# Nanobody recognition of a CARD domain-containing protein

The target was a CARD domain-containing protein from Patella caerulea.

Target sequence: MAQNRMSQSDYERIRTNYLYLIENLQAKNITGHLFQYGVIDHDDLEEINLREENKGRKAGVEILITKLRWCAGDSFNLFIKSLEEKGYHEVAQILKVSQYCLNIGYY

Starting nanobody, numbered sequentially along its chain: EVQLVESGGGLVQTGGSLRLSCTASGSVSNFLLLGWYRQVPGTQYELVAGIVRDGKPIYEDSVKGRFTISRDNAKNTLYLQMNSLKPEDTGMYYCAGVEKGADKMSWGQGTQVTVSS

In silico complex, binder last:
Amino acid sequence: MAQNRMSQSDYERIRTNYLYLIENLQAKNITGHLFQYGVIDHDDLEEINLREENKGRKAGVEILITKLRWCAGDSFNLFIKSLEEKGYHEVAQILKVSQYCLNIGYY
Amino acid sequence: EVQLVESGGGLVQTGGSLRLSCTASGSVSNFLLLGWYRQVPGTQYELVAGIVRDGKPIYEDSVKGRFTISRDNAKNTLYLQMNSLKPEDTGMYYCAGVEKGADKMSWGQGTQVTVSS
């Protein structure tokens, strides 16, 4: 059976930068793009936006990151595209370049 | 490519303090994110404290109030003041960051912090 989650290498880029994302991202700004691209479904979009509304911006990012782990296929690249289209260019750059850093520490 | 060189690690008892330094070969203000990542052997890296481009410090919840990150732009140096150290703070600490426009993250070689009971 295929795993129904983001690849370990893609998710590691997100997990390694968890603190940065929590402090610098507002999840509801990108949930519409993530829904449009099929990364998340409508129930996910509502849950993320409600969590942000009820528990604040950081809680919204926390639930978004948790859901991204279970997003298979091209979800990481579509997440990056969504960030860029919503003006999160610095966030997108940090996540894109982090892949190279994972290899340095083990070789 | 910017080089990052860490110093200040060592062995310290629980409740003690250490100050980590990271000297950059270029401007520390040219980073979108510059901070300290920790790895405990057998675990994954995690960002412990960082400074974003506008100078705002960010901290992992477990170190808030105990650790203070700061940046000296004139000396191109990043500092991490580590107070009230606990055994769970033990690990290899890497100075690392993403320069504006870079195609890869810059990493230092690491400095060991060991906190004994």

All structures and binding effects described here were computed, and none was measured.

1. The first design combined L33I and I58V. Binder L33, in CDR1, had rested on target Y20, and I58, in CDR2, on target L19, Y20 and E23. With these mutations, the binder was expected to bind far less tightly than the starting design, which was kept. No reliable binding pose emerged. Both mutations reshaped side chains that met Y20, so the fit around this ring may have tolerated little change.

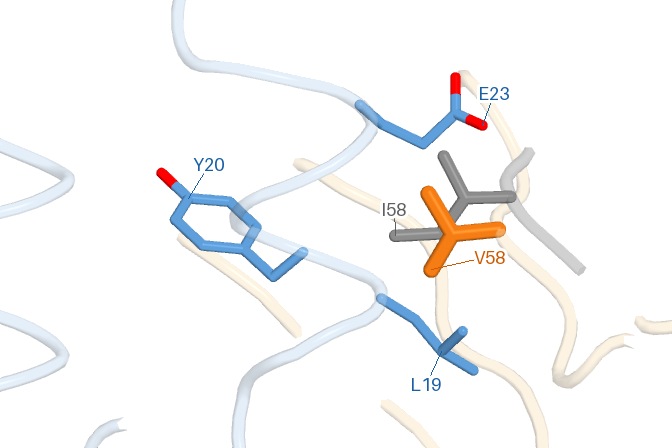
Binder mutation I58V beside target L19, Y20 and E23, with the old side chain in gray, the new one in orange and target residues in blue. Here and below, any dashes link polar atoms that lie close in one sampled model; the discussion ignores those that don't recur across predictions.

2. Y59K in CDR2 and E99D in CDR3 replaced residues that had only grazed target L19 and Q93, respectively. The complex was predicted to form more readily, and this became the best design so far. The new side chains remained peripheral, but framework Y45 gained contact with target T16 and C101, and framework L47 formed a backbone-to-backbone hydrogen bond with T16. The benefit may have been indirect, through better seating of the framework.

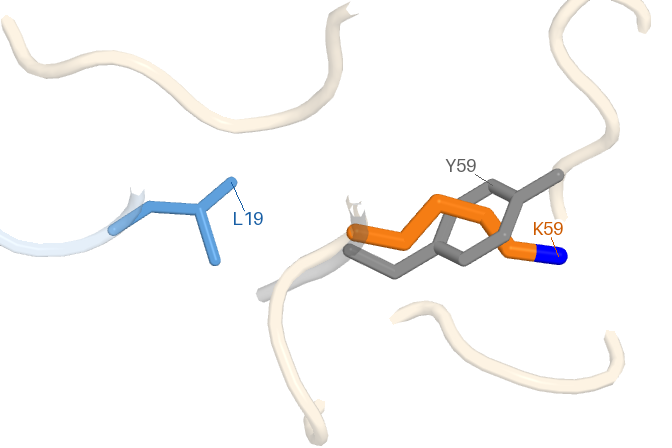
Binder mutation Y59K beside target L19.

3. K59Y restored the binder's tyrosine near target L19, while M105Q replaced a CDR3 methionine that had brushed target N17, V97, S98 and Y100. This binder was predicted to underperform the best design so far and was set aside. Q105 met target S98 and formed a backbone-to-backbone hydrogen bond with V97. However, binder Y45 and L47 lost their links to target T16, and L33 lost a contact with target I94. These losses probably outweighed the local gain.

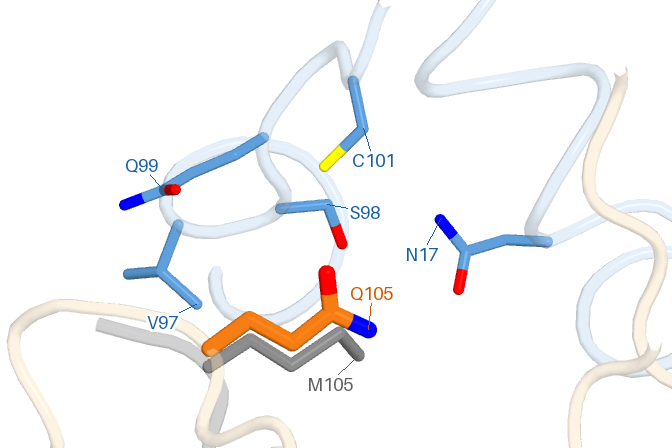
Binder mutation M105Q with target N17, V97, S98, Q99 and C101.

4. G101Y and M105I both altered CDR3, where the glycine had lain at the edge of target Q93 and the methionine had lightly met N17, V97, S98 and Y100. Predicted binding was much weaker, and design 2 remained the best so far. The complex could not be modelled with confidence. Glycine permits backbone angles that tyrosine disfavors, so a distorted loop was one possible cause.

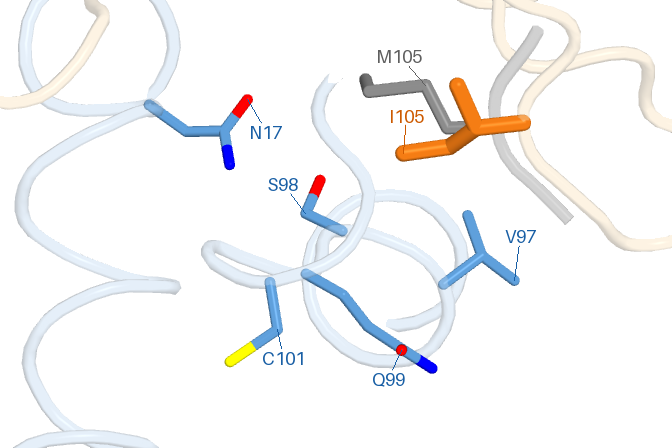
Binder mutation M105I with target N17, V97, S98, Q99 and C101.

5. V98F and D103W put two aromatic residues into CDR3. Binder V98 had sat against target I94 and V97, while D103 had just reached V97. The computed effect on binding was strongly unfavorable, and the pair was dropped. The binder adopted a different pose, in which F98 still met I94 and V97, while W103 lay against target T16, N17 and Y20 and hydrogen-bonded to N17. The added bulk may have been incompatible with the earlier arrangement.

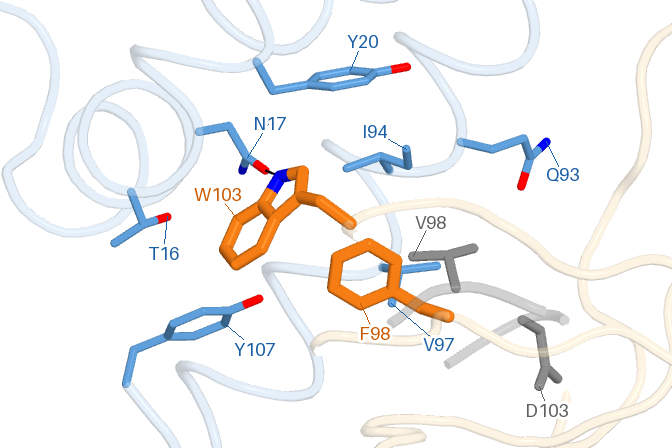
Binder mutations V98F and D103W with target T16, N17, Y20, Q93, I94, V97 and Y107.

6. R53K changed a CDR2 arginine that had lain against target E90 and formed a salt bridge with it, and D103V changed the aspartate near target V97. Predicted binding deteriorated sharply, so neither was kept. No dependable pose was found. Lysine preserves the charge but lacks arginine's reach and broad hydrogen-bonding group, which might have mattered at E90, although D103V could equally have been responsible.

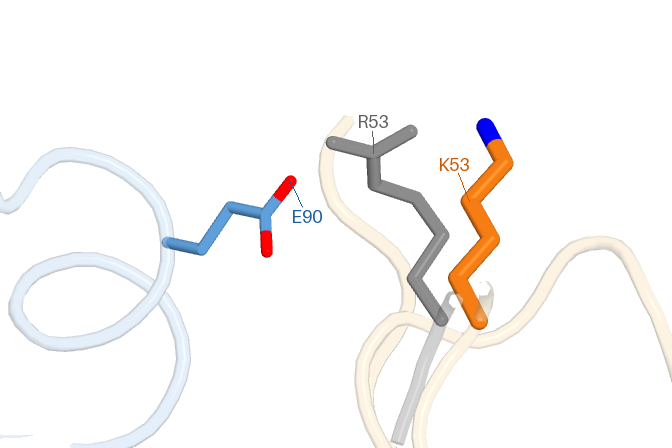
Binder mutation R53K beside target E90, superimposed on the earlier design's pose.

7. L33Y was paired with K56R. Binder L33 had contacted target Y20 and I94, and K56, in CDR2, had only skimmed target E23. The binder was expected to bind far less tightly, leaving design 2 in place. Its position on the target was uncertain. A tyrosine may have fitted poorly in the space that leucine had filled between two hydrophobic side chains.

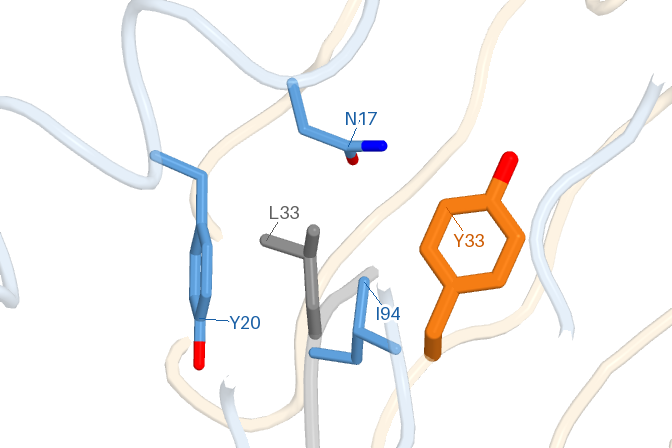
Binder mutation L33Y with target N17, Y20 and I94.

8. L33M again replaced the leucine between target Y20 and I94, and K104F replaced a CDR3 lysine that had leaned on target Y100. The complex was predicted to form much less readily, and both mutations were discarded. No convincing pose resulted. Isoleucine, tyrosine and methionine had now all fared badly at binder position 33, suggesting a need for leucine's particular shape, though each had come with a second mutation.

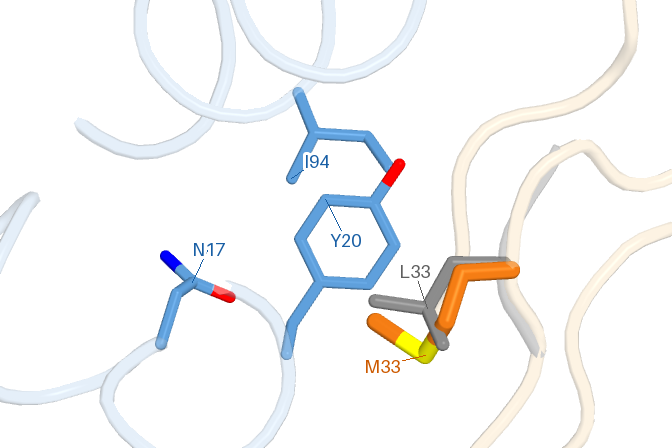
Binder mutation L33M with target N17, Y20 and I94.

9. K56R was combined with K59I, replacing lysines in slight contact with target E23 and L19, respectively. This binder was predicted to outbind the best design so far and took its place. R56 hydrogen-bonded to target N24 and the backbone of E23, while I59 stayed marginal and binder Y45 lost contact with target T16. Arginine's longer reach and multiple donors plausibly helped, though its share could not be separated from that of I59. The result also pointed to L33Y as the likelier liability in design 7.

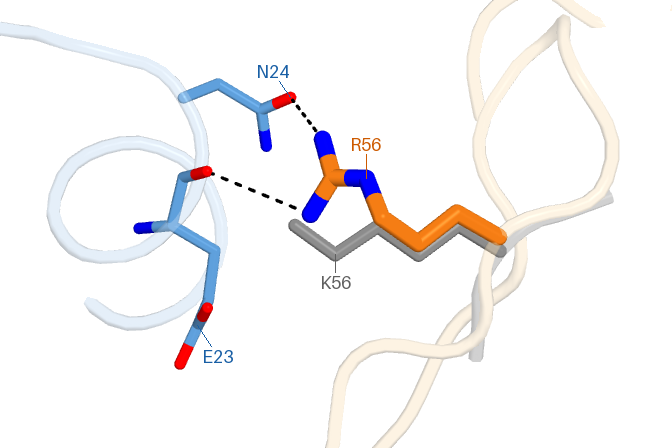
Binder mutation K56R beside target E23 and N24.

10. R53Y replaced the salt-bridge partner of target E90, and A102Y replaced a CDR3 alanine that had made a backbone hydrogen bond with target Q93. Modelled binding was far weaker, so design 9 stood. The pose was unresolved. Tyrosine could not supply the positive charge opposite E90, and a ring at position 102 may have crowded the loop.

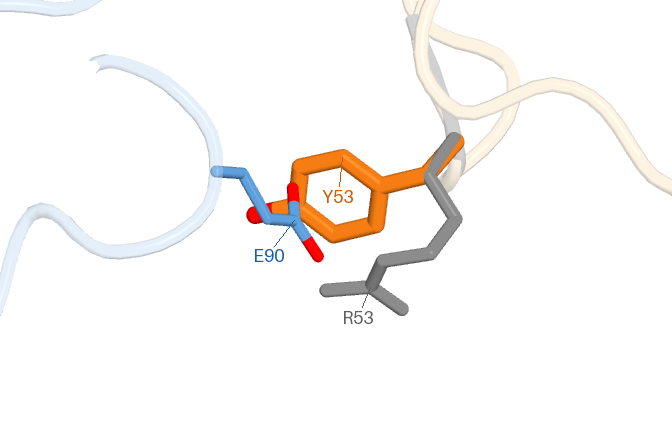
Binder mutation R53Y beside target E90, superimposed on the earlier design's pose.

11. R53K was paired with D103R, changing the arginine bridged to target E90 and the aspartate bordering target V97. The predicted effect was strongly unfavorable, and the design was not retained. No trustworthy complex was obtained. As in design 6, the same two positions had changed together, so a weakened salt bridge could not be distinguished from a disturbed CDR3.

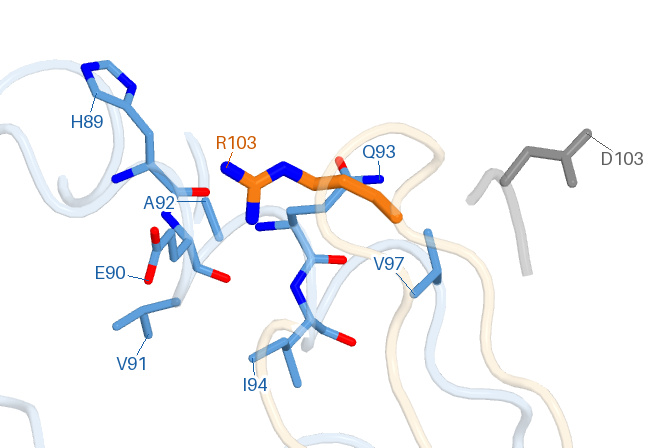
Binder mutation D103R near target residues H89 to I94 and V97, superimposed on the earlier design's pose.

12. R56L removed the arginine bonded to target N24 and the E23 backbone, while A102V enlarged the alanine whose backbone had bonded to target Q93. Predicted binding deteriorated, and design 9 was kept. L56 made no lasting contact, and V102 only brushed Q93. Polar links had thus disappeared at two sites, and either loss, or both together, could have accounted for the decline.

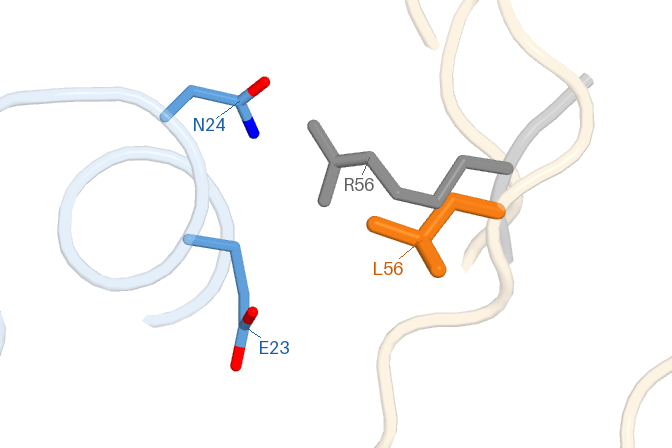
Binder mutation R56L beside target E23 and N24.

13. L32D changed a CDR1 leucine that had rested on target E90, Q93 and I94, and D103T changed the aspartate near target V97. The binder was expected to bind far less tightly and was set aside. No pose could be assigned with confidence. A carboxylate beside acidic E90 and hydrophobic I94 was probably ill suited. However, every design replacing binder D103 had also fared very poorly, hinting at a role that its slight contact did not explain.

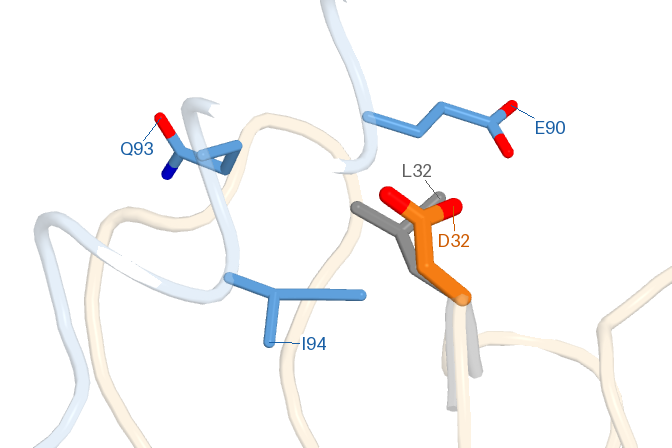
Binder mutation L32D with target E90, Q93 and I94, superimposed on the earlier design's pose.

14. L32I altered the leucine against target E90, Q93 and I94, and R56V replaced the arginine bonded to target E23 and N24. The complex was predicted to form about as readily, and design 9 remained the best so far. I32 kept all three neighbors, while V56 had no stable partner. Binder V98 gained contact with target Q93, and D99 gained a backbone hydrogen bond to it. These gains may have offset the loss of R56, whose bonds appeared dispensable in this setting.

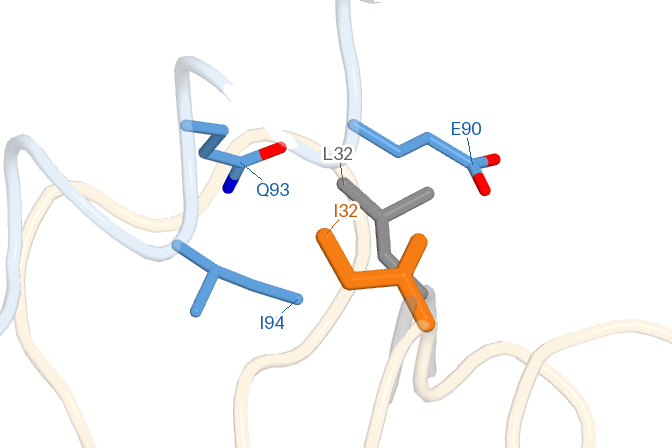
Binder mutation L32I with target E90, Q93 and I94.

15. I58N replaced the isoleucine lying across target L19, Y20 and E23, and K104I replaced a lysine that by then only grazed target V97 and Q99. This binder was predicted to fall far short of the best design so far and was dropped. Its placement was unreliable. Like valine in design 1, asparagine offered less hydrophobic surface than isoleucine, a plausible handicap against L19 and Y20, though neither mutation was tested alone.

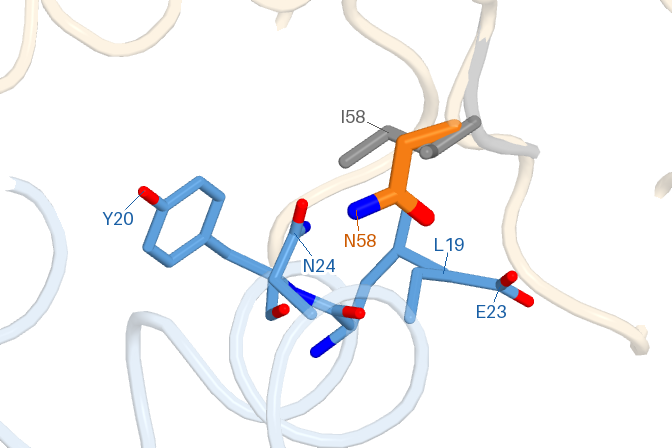
Binder mutation I58N with target L19, Y20, E23 and N24, superimposed on the earlier design's pose.

16. L32T changed the leucine against target E90, Q93 and I94, while K100E changed a CDR3 lysine with no persistent target contact. Predicted binding was stronger, and both mutations were carried forward. T32 still met E90 and I94 and added a hydrogen bond to Q93, which E100 lightly touched. Binder D99 gained a backbone hydrogen bond to Q93, and M105 settled against target V97, although V98 lost contact with I94. Threonine's methyl and hydroxyl groups seemed to suit this partly polar site, but the charge reversal may also have contributed.

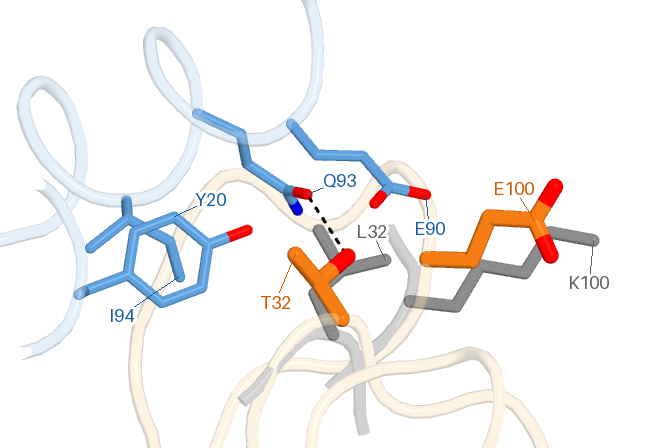
Binder mutations L32T and K100E with target Y20, E90, Q93 and I94.

Design 16 was the best overall, carrying L32T, K56R, Y59I, E99D and K100E relative to the start. It had a confidently modelled interface and far better predicted binding than the starting nanobody.

Final sequence: EVQLVESGGGLVQTGGSLRLSCTASGSVSNFTLLGWYRQVPGTQYELVAGIVRDGRPIIEDSVKGRFTISRDNAKNTLYLQMNSLKPEDTGMYYCAGVDEGADKMSWGQGTQVTVSS

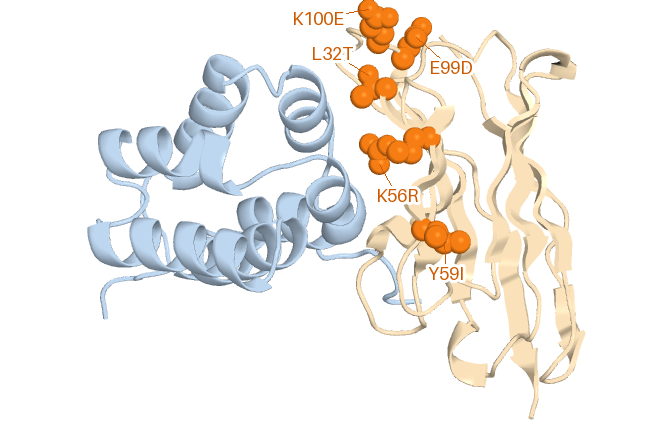
The final complex, with the target in pale blue, the binder in pale orange and side chains that differ from the start as orange spheres.

The predictions favored a binder that covered target L19, Y20, I94 and V97 with moderately sized hydrophobic side chains, supplied here by L33, L47, V52, I58, V98 and M105. Around these, they favored arginine at binder position 53 opposite target E90 and, less strictly, at 56 beside E23 and N24. Target Q93 was best served by a small, neutral hydrogen-bonding residue at position 32 and backbone bonds involving D99 and A102. The unmutated framework also carried the interface, with Y37, Y45 and L47 bonding to target N17, R15 and T16, respectively.

Because mutations came in pairs, the cautions were tentative. The predictions disfavored replacing binder L33, R53, I58 or D103, placing a negative charge at position 32, and adding aromatic bulk to CDR3.